Target, lysyl-tRNA synthetase from the Microgenomates group (possibly a single domain): MASRLEEILKEREKKIETLKLMGIDLYPARSEKEAENREVVENFGKYEGKEMTLAGRIMAWREHGKLIFGQIQDQSGRIQLFIRADEMGSTDKEKQTIGFKDLELLDIGDFIQATGLVVKTRTGEVSLQVKEIKIPTRMKPSASGIWIS

Starting antibody Fv, numbered sequentially along each chain: VH: QVQLQQSGPGLVKPSQTLSLTCGISGDSISSSDYAWNWLRQSPSRGLEWLGRTQYRSSWRNDYAVSMKSRITINPDTSRNQFSLQLNSVTPEDTAVYYCAREGIGSDSGPVFAFGVWGRGTLVTVSS VL: QSVLTQPPSASGTPGQRVTISCSGSSSINSNYYVNWYQQVPGKPPKLLIYYNDDRPSGVSDRFSGSKSGTSASLAISGLQSEDEADYYCEAFNFFSPYDVFGGGTKLTVL

Co-folded model of the target and the binder:
């Protein structure tokens, strides 16, 4: 058990170092999310076809070649991420976006922000068809002193 | 290892109801990773998708447009099986009928494809 | 209802590369994806290619798929006698529950 945990932590550390070397900021501050995940899922008709930015922790991540099914969870609930290789770009240090090939550097429990179209897949699953994935950037405190650490 | 075992009569009279059952071993019919499909194959029409049943929070059925007035697919969780009923059959419904597992979820392997098939059941519609 | 068109037959000699086409109507777009199945006589279909060009575990890399516009192709390289079978394309859309099959292509190995 201890050696299994040590292996998991070491693997995570390698991925973190790789992201740092690519210039990705790993210290989340505040996401640009526009709605709670549950609100979008339960009110699909209101959000259908809209481009939305949602956020949460990765709860599931399954790769099928050029297709990834993920789930992110916020305090309200989960939403599926539907990720197609042909809908995403390369990793971009200036935009702080993570490209399709580099999504393997993310792990279960990571906090991410996803931007894409609200859709329903052929199974009837309300999902975000992802165009961009970011680790949220840190915001500077305002004059009021409010920030997230 | 997942296996699909088909059963049902191979001869049905015109105007009656065709009834088939597909038993599932090695998986649960209520798994959110899979959808359960019926298809058929005949020399005149080739391979046709008929419909599916799946469980994701609740049961959902989808049927081919050409079939939806006559077809019912029912899951049976207690027996881990699903059935096909096709009403008012004619000789044009003579075919080999297949059940098949479709991957739809995060642990399924190939998604949106029929990766596991039953052996098929020839159903002849004749008086 | 949309129909996928395949040539009814194809042939090749051992070691050759053979392609089988699958074309749809002009209404097929970037949200349509193609799967391929092999059917040996007397047996159910077997999945060869899914999502245009992905191979399931256990399928030889001699089989490859591609899609361009409304047309898809299955290629078989290094043709072998056991490749003699019927081949079916299937199209699906990520946002529709419906599936459509091609009429099938009988491949003969000469």
């Amino acid at each position: 058990m201890a050696s299994r945990l040590e292996e998991i932590l070491k693997e995570r550390e390698k991925k973190i170092e790789t992201l740092k070397l690519m210039g990705i900021d790993l210290y989340p501050a505040r996401s640009e999310k526009e709605a709670e995940n549950r609100e979008v899922v339960e009110n699909f008709g209101k959000y259908e076809g809209k481009e939305m930015t949602l956020a949460g922790r990765i709860m599931a991540w399954r790769e099928h070649g050029k297709l990834i099914f993920g789930q992110i969870q916020d305090q309200s609930g989960r939403i599926q991420l539907f990720i197609r290789a042909d809908e995403m770009g390369s990793t971009d240090k200036e935009k702080q976006t993570i490209g399709f090939k580099d999504l393997e550097l993310l792990d279960i429990g990571d906090f991410i922000q996803a931007t894409g179209l609200v859709v329903k897949t052929r199974t009837g699953e309300v999902s975000l068809q992802v165009k961009e994935i970011k680790i949220p950037t840190r915001m500077k405190p305002s004059a009021s002193g409010i920030w997230i650490s | 290892q997942v296996q699909l075992q088909q059963s049902g009569p191979g001869l049905v009279k015109p105007s009656q109801t065709l009834s088939l059952t597909c038993g599932i071993s090695g998986d649960s019919i209520s798994s959110s990773d899979y959808a359960w499909n019926w298809l058929r194959q005949s020399p005149s029409r080739g391979l046709e998708w008929l419909g599916r049943t799946q469980y994701r929070s609740s049961w959902r059925n989808d049927y081919a447009v050409s079939m939806k007035s006559r077809i019912t697919i029912n899951p049976d969780t207690s027996r881990n099986q699903f059935s096909l009923q096709l009403n008012s059959v004619t000789p044009e419904d003579t075919a080999v009928y297949y059940c098949a597992r479709e991957g739809i979820g995060s642990d399924s392997g190939p998604v949106f494809a029929f990766g596991v098939w039953g052996r098929g059941t020839l159903v002849t519609v004749s008086s | 209802q949309s129909v996928l068109t395949q040539p009814p037959s194809a042939s090749g000699t051992p070691g050759q590369r053979v392609t089988i086409s699958c074309s749809g109507s002009s209404s097929i777009n970037s949200n349509y994806y193609v799967n391929w199945y092999q059917q040996v006589p007397g047996k159910p279909p077997k999945l060869l290619i899914y999502y245009n060009d992905d191979r399931p575990s256990g399928v030889s890399d001699r089989f490859s798929g591609s899609k361009s516009g409304t047309s898809a192709s299955l290629a078989i390289s290094g043709l072998q006698s056991e490749d003699e079978a019927d081949y079916y394309c299937e199209a699906f859309n990520f946002f529709s529950p419906y599936d459509v099959f091609g009429g099938g292509t009988k491949l003969t190995v000469l």

All structures and binding effects here are computed, not measured.

## Mutant 1: CDR-H2 and CDR-L3

Heavy-chain Arg52→Gln removes a positive charge close to target Arg122, and light-chain Asn93→Pro replaces a residue that grazes the same arginine. Affinity is estimated to be lower than that of the incumbent, the starting design.

No reliable pose emerges. Relieving charge repulsion looks helpful, but Arg52 may have another role, or proline may distort its loop.

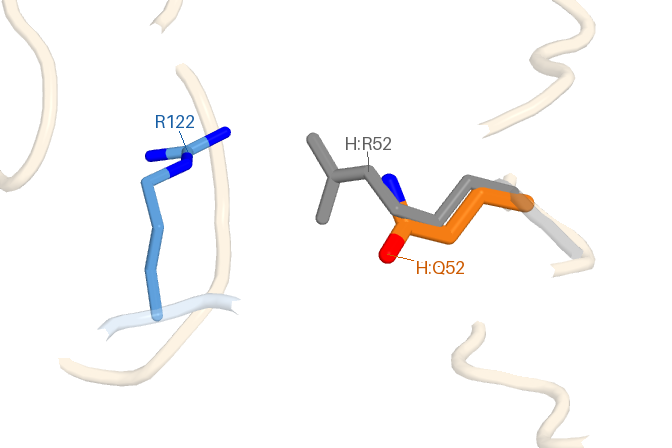
Heavy-chain Arg52→Gln near target Arg122, laid onto the earlier pose, with the old side chain gray, the new one orange and target residues blue. Here and below, any dashes link polar atoms that lie close in one sampled model; the text follows the consensus of the predictions, so the two can differ.

## Mutant 2: CDR-H3 and CDR-L3

Heavy-chain Ile104→Val, at a position without steady contact, joins light-chain Asn93→Pro and Phe94→Tyr. Phe94 rests against target Leu67 and Phe82 and forms a backbone-to-backbone hydrogen bond with Arg122. In silico, affinity declines sharply relative to the incumbent.

The complex cannot be modelled with confidence. The added hydroxyl may suit this hydrophobic patch poorly, and proline could disturb the neighboring backbone bond.

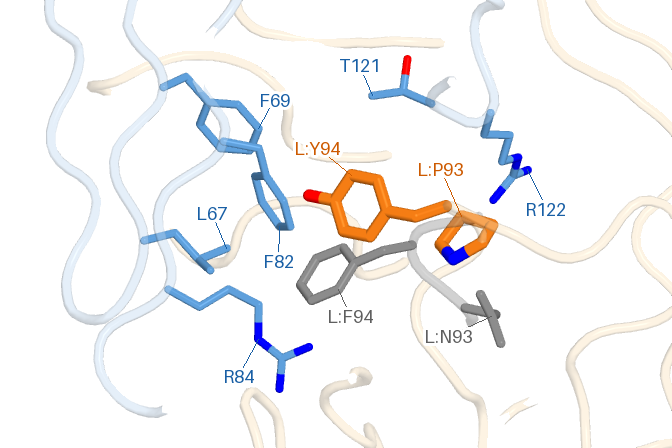
Light-chain Phe94→Tyr and Asn93→Pro with target Leu67, Phe82 and Arg122.

## Mutant 3: CDR-H3

Heavy-chain Gly105→Asp and Ser106→Ala alter two residues that have no steady hold on the target. Predicted binding improves, and both mutations pass into a new incumbent.

Neither new residue makes steady contact. Light-chain Phe95 gains packing against target Thr121, while light-chain Phe92 loses it against Arg122. The contacts do not explain the gain, though replacing glycine may stiffen the loop.

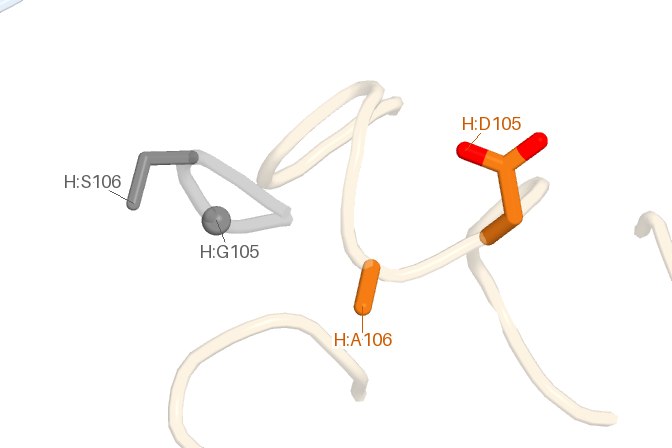
Heavy-chain Gly105→Asp and Ser106→Ala, with the old binder laid onto the new pose and no target residue near enough to draw.

## Mutant 4: CDR-H3 and CDR-L1

Heavy-chain Gly109→Gln adds a side chain where glycine skims target Arg62. Light-chain Asn31→Tyr replaces a hydrogen-bond partner of target Arg84. Set against the incumbent, the mutant is predicted to bind far more weakly.

Its placement is uncertain. Tyrosine may be too large to reproduce asparagine's bond, or the heavy-chain loop may need glycine's flexibility.

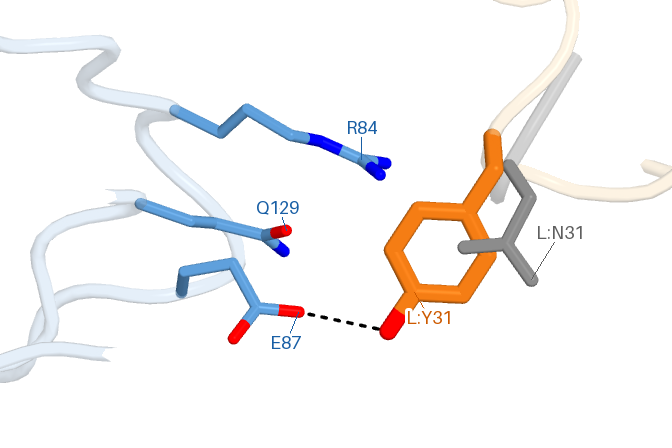
Light-chain Asn31→Tyr with target Arg84, Glu87 and Gln129.

## Mutant 5: CDR-H3

Heavy-chain Asp107→Ser and Gly109→Leu change two residues in marginal contact with target Arg62. With these installed, the antibody is expected to be a much poorer binder.

Again there is no dependable pose. Both polar and hydrophobic replacements for Gly109 have now accompanied large losses, suggesting little room for a side chain, although neither was tested alone.

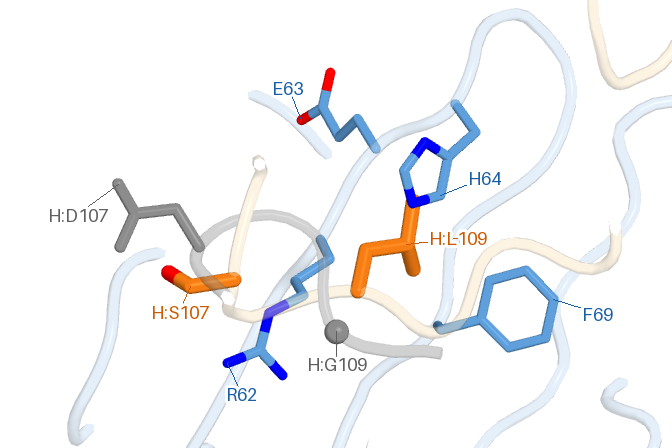
Heavy-chain Asp107→Ser and Gly109→Leu, laid onto the earlier pose, with target Arg62, His64 and Phe69.

## Mutant 6: CDR-H3 and CDR-L3

Heavy-chain Phe112→Leu replaces a ring lying against target Arg122 and Thr123. Light-chain Phe95→Tyr extends one that touches target Phe82, Val119, Thr121 and Gln129. In silico, the pair should leave affinity about unchanged, and the incumbent stays.

Leu112 keeps only the Arg122 contact. Tyr95 retains the hydrophobic packing, reaches target Lys120 and hydrogen-bonds to Gln129. Both changes may be tolerated, or one may offset the other.

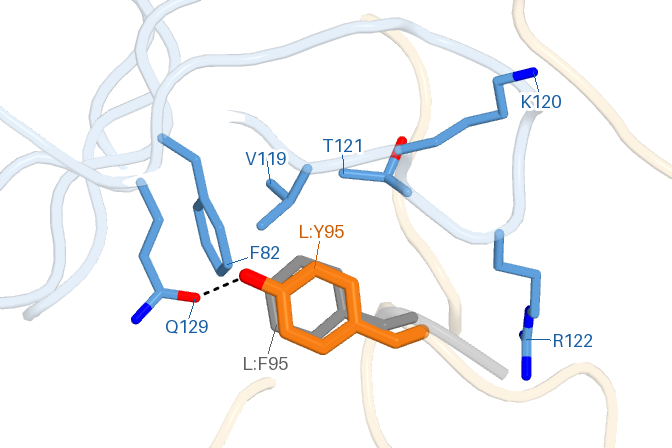
Light-chain Phe95→Tyr with target Phe82, Val119, Lys120, Thr121 and Gln129.

## Mutant 7: CDR-H3 and CDR-L3

Heavy-chain Glu102→Asp shortens a salt-bridge partner of target Arg122. It comes with light-chain Phe94→Tyr, at the ring contacting target Leu67, Phe69 and Phe82, and light-chain Pro97→Val, which lightly touches Arg122 as proline. Affinity is estimated to be far below the incumbent's.

No trustworthy pose is found. Aspartate keeps the charge but may fall short of the arginine, and Tyr94 again features in a large loss.

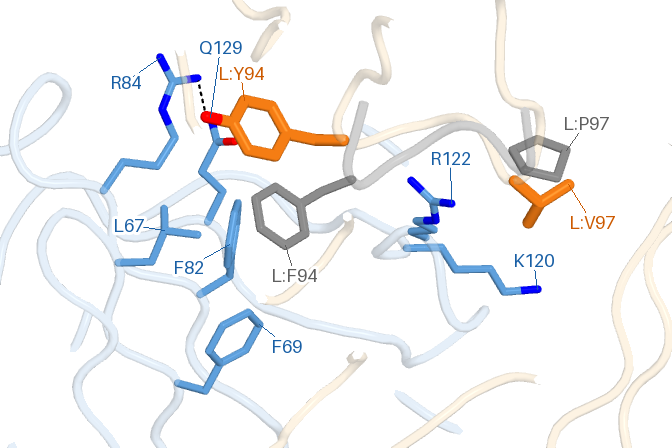
Light-chain Phe94→Tyr and Pro97→Val with target Leu67, Phe69, Phe82 and Arg122.

## Mutant 8: CDR-H2 and CDR-H3

Heavy-chain Arg56→Leu removes a salt bridge to target Glu125, and heavy-chain Asp107→Gly removes a side chain that brushes target Arg62. Computed affinity declines relative to the incumbent.

Leu56 lies against target Thr123 and Glu125, while Gly107 stays marginal. Heavy-chain Val111 gains target His64, and light-chain Phe95 loses Thr121. Hydrophobic packing is probably a poor substitute for charge pairing beside a glutamate.

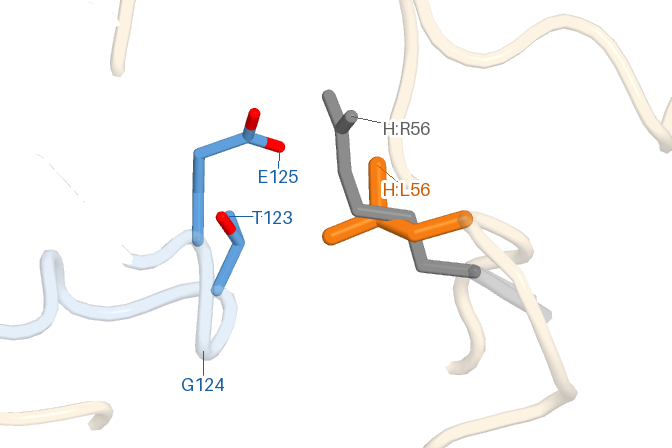
Heavy-chain Arg56→Leu with target Thr123, Gly124 and Glu125.

## Mutant 9: CDR-H2, CDR-L1 and CDR-L2

Heavy-chain Arg60→Thr joins light-chain Ser30→Val and Tyr51→Asn. Arg60 grazes target Arg122 through Gly124, Ser30 has a backbone hydrogen bond with target Arg84, and Tyr51 covers target His64 and Leu67. Predicted binding is greatly reduced.

The pose is unresolved. Small, polar asparagine plausibly makes a poor partner for Leu67, but the other mutations may contribute.

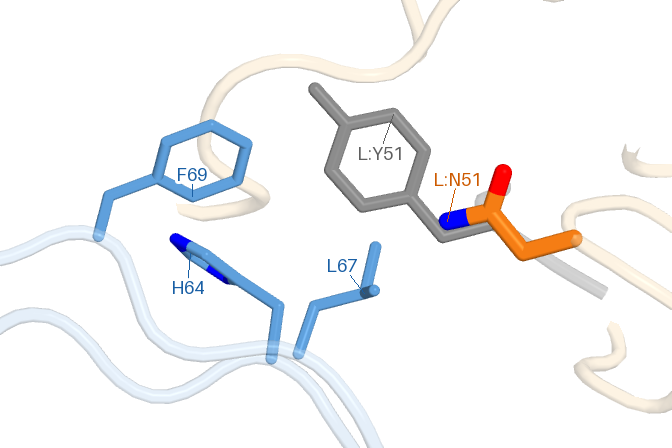
Light-chain Tyr51→Asn with target His64, Leu67 and Phe69.

## Mutant 10: CDR-H3

Heavy-chain Ile104→Thr makes a residue without steady contact smaller and more polar. Heavy-chain Asp107→Gly again removes the side chain near target Arg62. Set against the incumbent, modelled binding is superior, and both mutations are carried forward.

Thr104 settles against target Thr123, and Gly107 forms a backbone hydrogen bond with His64. Heavy-chain Asp105 now has a backbone bond with target Arg62 and packs against Phe69, while heavy-chain Arg56 bonds to Thr123. Light-chain Tyr50 and Asp54 release His64. The loop appears to reseat, which Gly107 did not achieve in mutant 8, so Thr104 may be important.

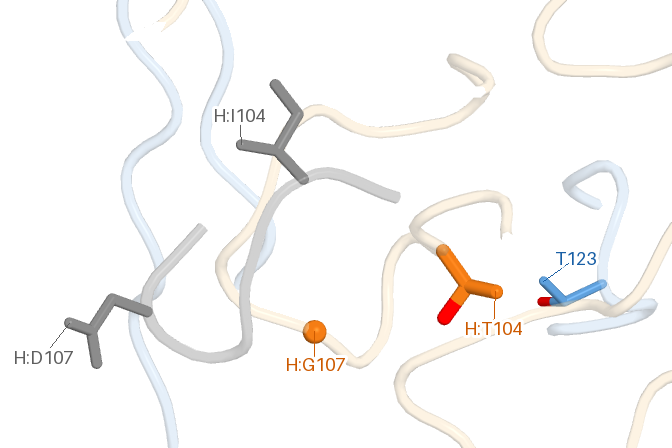
Heavy-chain Ile104→Thr and Asp107→Gly with target Thr123, the old binder laid onto the new pose.

## Mutant 11: CDR-H2, CDR-L2 and CDR-L3

Heavy-chain Arg60→His comes with light-chain Tyr51→Leu and Phe92→Ala. Arg60 rests on target Thr123, Tyr51 on His64 and Leu67, and Phe92 only skims Arg122. With these installed, the antibody is expected to be a better binder, and it becomes the incumbent.

His60 has no steady contact, Leu51 keeps Leu67, and Ala92 remains peripheral. Heavy-chain Arg52 and Arg56 gain hydrogen bonds to the backbone of target Arg122 and Thr123 respectively, and heavy-chain Ala106 gains a backbone bond with Arg62. Light-chain Asn31 and Tyr33 lose their bonds to target Arg84 and Asp86. Trimming bulk may let the target's Arg122 loop sit more snugly, though no single mutation can be credited.

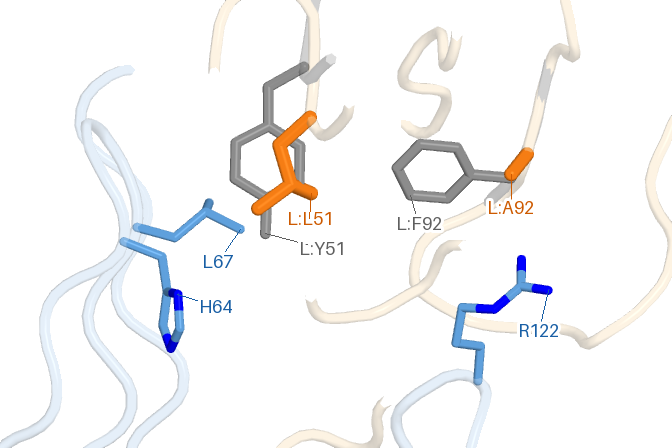
Light-chain Tyr51→Leu and Phe92→Ala with target His64, Leu67 and Arg122.

## Mutant 12: CDR-H2 and CDR-L1

Heavy-chain Arg52→Gly removes the side chain bonded to target Arg122's backbone. Light-chain Asn31→Arg puts a positive charge where asparagine grazes target Arg84. In silico, this should lower affinity substantially.

Neither new residue holds the target. Heavy-chain Pro110 gains packing, but Thr104 loses target Thr123, and Asp105 loses Arg62 and Phe69. Arg52's bond may outweigh its unfavorable charge, and Arg31 may be repelled by Arg84.

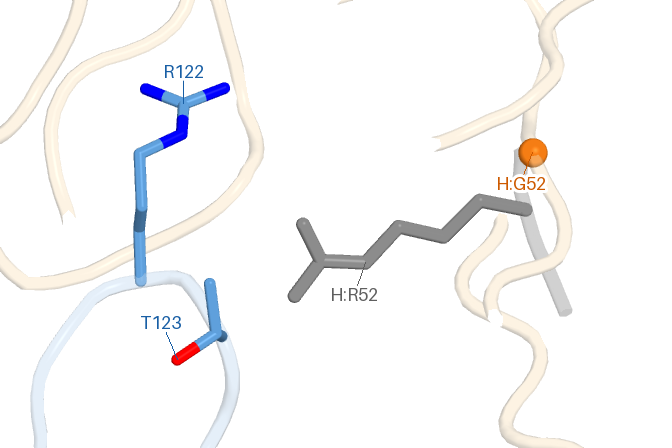
Heavy-chain Arg52→Gly with target Arg122 and Thr123.

## Mutant 13: CDR-H2 and CDR-H3

The mutations are heavy-chain Arg56→Trp, Thr104→Glu and Asp105→Leu. Arg56 and Thr104 both engage target Thr123. Asp105 has a backbone bond with target Arg62, packs against Phe69, and hydrogen-bonds to Gln80, Thr121 and Thr123. Affinity is estimated to be much lower than the incumbent's.

Trp56 bonds to target Glu125, Glu104 merely brushes His64, and Leu105 only rests on Thr123. Heavy-chain Ala106 also loses Arg62. Leucine's side chain cannot accept hydrogen bonds, so the collapse of Asp105's network is a likely cost.

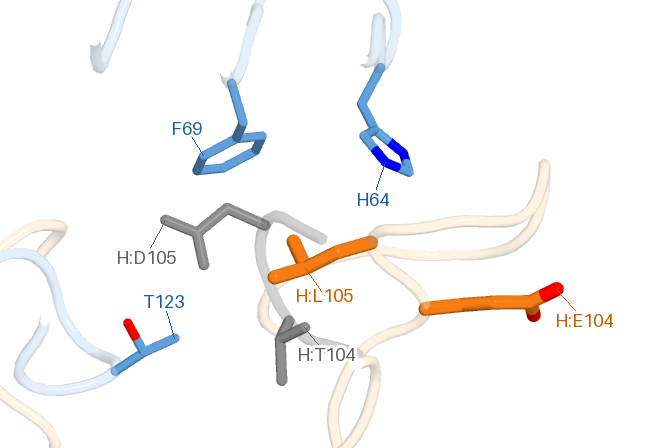
Heavy-chain Asp105→Leu and Thr104→Glu with target His64, Phe69 and Thr123, the old binder laid onto the new pose.

## Mutant 14: CDR-H3 and CDR-L3

Heavy-chain Asp105→Asn neutralizes the center of that network. Heavy-chain Phe112→Ser removes a ring from target Phe69 and Arg122, and light-chain Phe95→Leu removes one from Phe82 and Val119. In silico, affinity falls relative to the incumbent.

Asn105 makes no steady contact, Ser112 keeps only Arg122, and Leu95 only Val119. New contacts elsewhere apparently fail to compensate. Position 105 may need a carboxylate specifically, although the lost aromatic packing could also explain the decline.

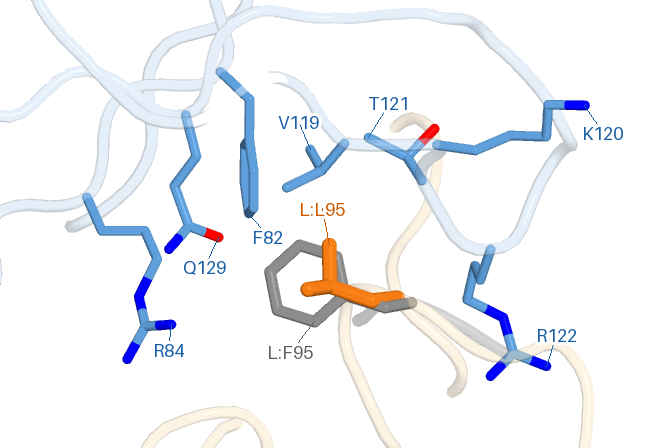
Light-chain Phe95→Leu with target Phe82, Val119 and Thr121.

## Mutant 15: CDR-L2 and CDR-L3

Light-chain Leu51→Tyr restores the original residue beside target Leu67. Light-chain Phe95→Met puts a flexible chain in place of the ring on target Phe82 and Val119. Predicted binding is reduced.

Tyr51 adds target Lys66, Met95 keeps both partners, and light-chain Asn31 regains Arg84. However, heavy-chain Arg56 loses its bond to target Thr123's backbone, and light-chain Ser96 its backbone bond with Arg122. A subtle shift away from that loop may be responsible.

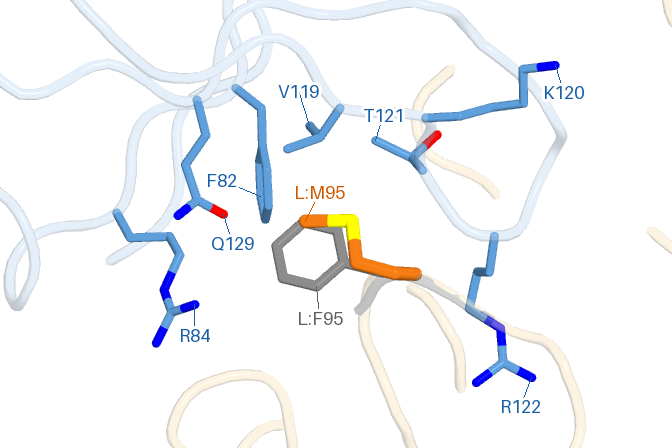
Light-chain Phe95→Met with target Phe82, Val119 and Thr121.

## Mutant 16: CDR-H3, CDR-L1 and CDR-L3

Heavy-chain Thr104→Trp enlarges the residue on target Thr123. Light-chain Ser30→Leu and Ser96→Gly replace serines with backbone bonds to target Arg84 and Arg122 respectively. Against the incumbent, modelled binding is far inferior.

Trp104 and Leu30 keep their contacts, but Gly96 loses its bond. Heavy-chain Arg52 and Arg56 release the target's backbone, and Asp105 loses Gln80. Tryptophan may crowd the site, or glycine may loosen CDR-L3.

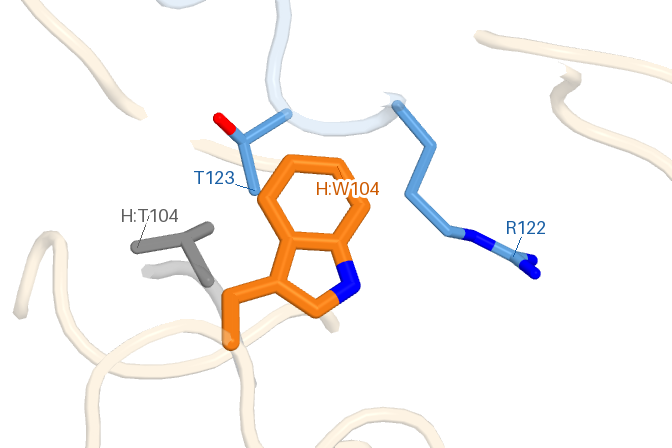
Heavy-chain Thr104→Trp with target Arg122 and Thr123.

## Mutant 17: CDR-H3 and CDR-L3

Heavy-chain Thr104→Ile and light-chain Ala92→Phe restore starting residues, where threonine rests on target Thr123 and alanine grazes Arg122. With both installed, the antibody is expected to be a much weaker binder.

Ile104 has no steady contact, and Phe92 stays marginal. Heavy-chain Arg52 and Arg56 lose the target's backbone, and Asp105 loses Arg62. This suggests that at least one of the smaller residues helps those bonds form.

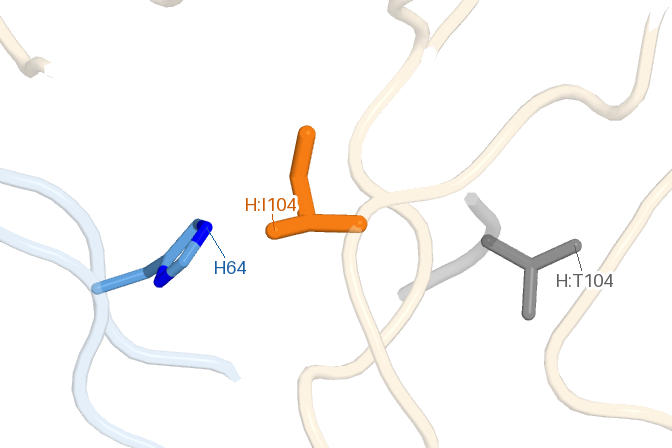
Heavy-chain Thr104→Ile with target His64, the old binder laid onto the new pose.

## The final design

The best design is mutant 11, which has a confidently modelled interface and is predicted to bind far better than the start. It carries heavy-chain Arg60→His, Ile104→Thr, Gly105→Asp, Ser106→Ala and Asp107→Gly, plus light-chain Tyr51→Leu and Phe92→Ala.

Final sequence: VH: QVQLQQSGPGLVKPSQTLSLTCGISGDSISSSDYAWNWLRQSPSRGLEWLGRTQYRSSWHNDYAVSMKSRITINPDTSRNQFSLQLNSVTPEDTAVYYCAREGTDAGSGPVFAFGVWGRGTLVTVSS VL: QSVLTQPPSASGTPGQRVTISCSGSSSINSNYYVNWYQQVPGKPPKLLIYLNDDRPSGVSDRFSGSKSGTSASLAISGLQSEDEADYYCEAANFFSPYDVFGGGTKLTVL

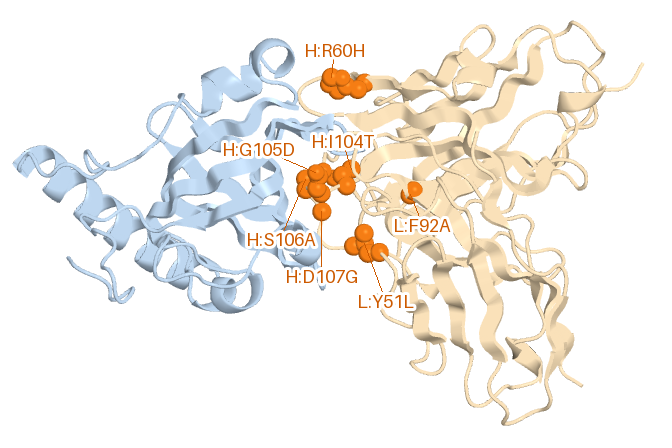
The final complex, with the target pale blue, the binder pale orange and side chains that differ from the start as orange spheres.

## What the target wants

The predictions favor a binder that surrounds target Arg122 and Thr123. Heavy-chain Glu102 and light-chain Asp99 supply acidic partners for the arginine, and light-chain Asn93, Phe94 and Ser96 add backbone hydrogen bonds. The polar side chains of heavy-chain Arg52, Gln54 and Arg56 bond to the target loop's backbone.

In CDR-H3, they favor a compact threonine at heavy-chain 104, an aspartate at 105 to reach target Gln80, Thr121 and Thr123, and small residues at 106 and 107, whose backbones meet Arg62. Hydrophobic side chains cover the neighboring strands: heavy-chain Val111 and Phe112 on target Phe69, light-chain Leu51 on Leu67, and light-chain Phe94 and Phe95 on Phe82, with tyrosine apparently tolerated at 95.

The predictions disfavor replacing heavy-chain Arg52, Arg56, Asp105 or Gly109, adding bulk at heavy-chain 104 or light-chain 92, and placing proline at light-chain 93 or tyrosine at 94. Every mutant combines mutations, so these preferences remain inferences.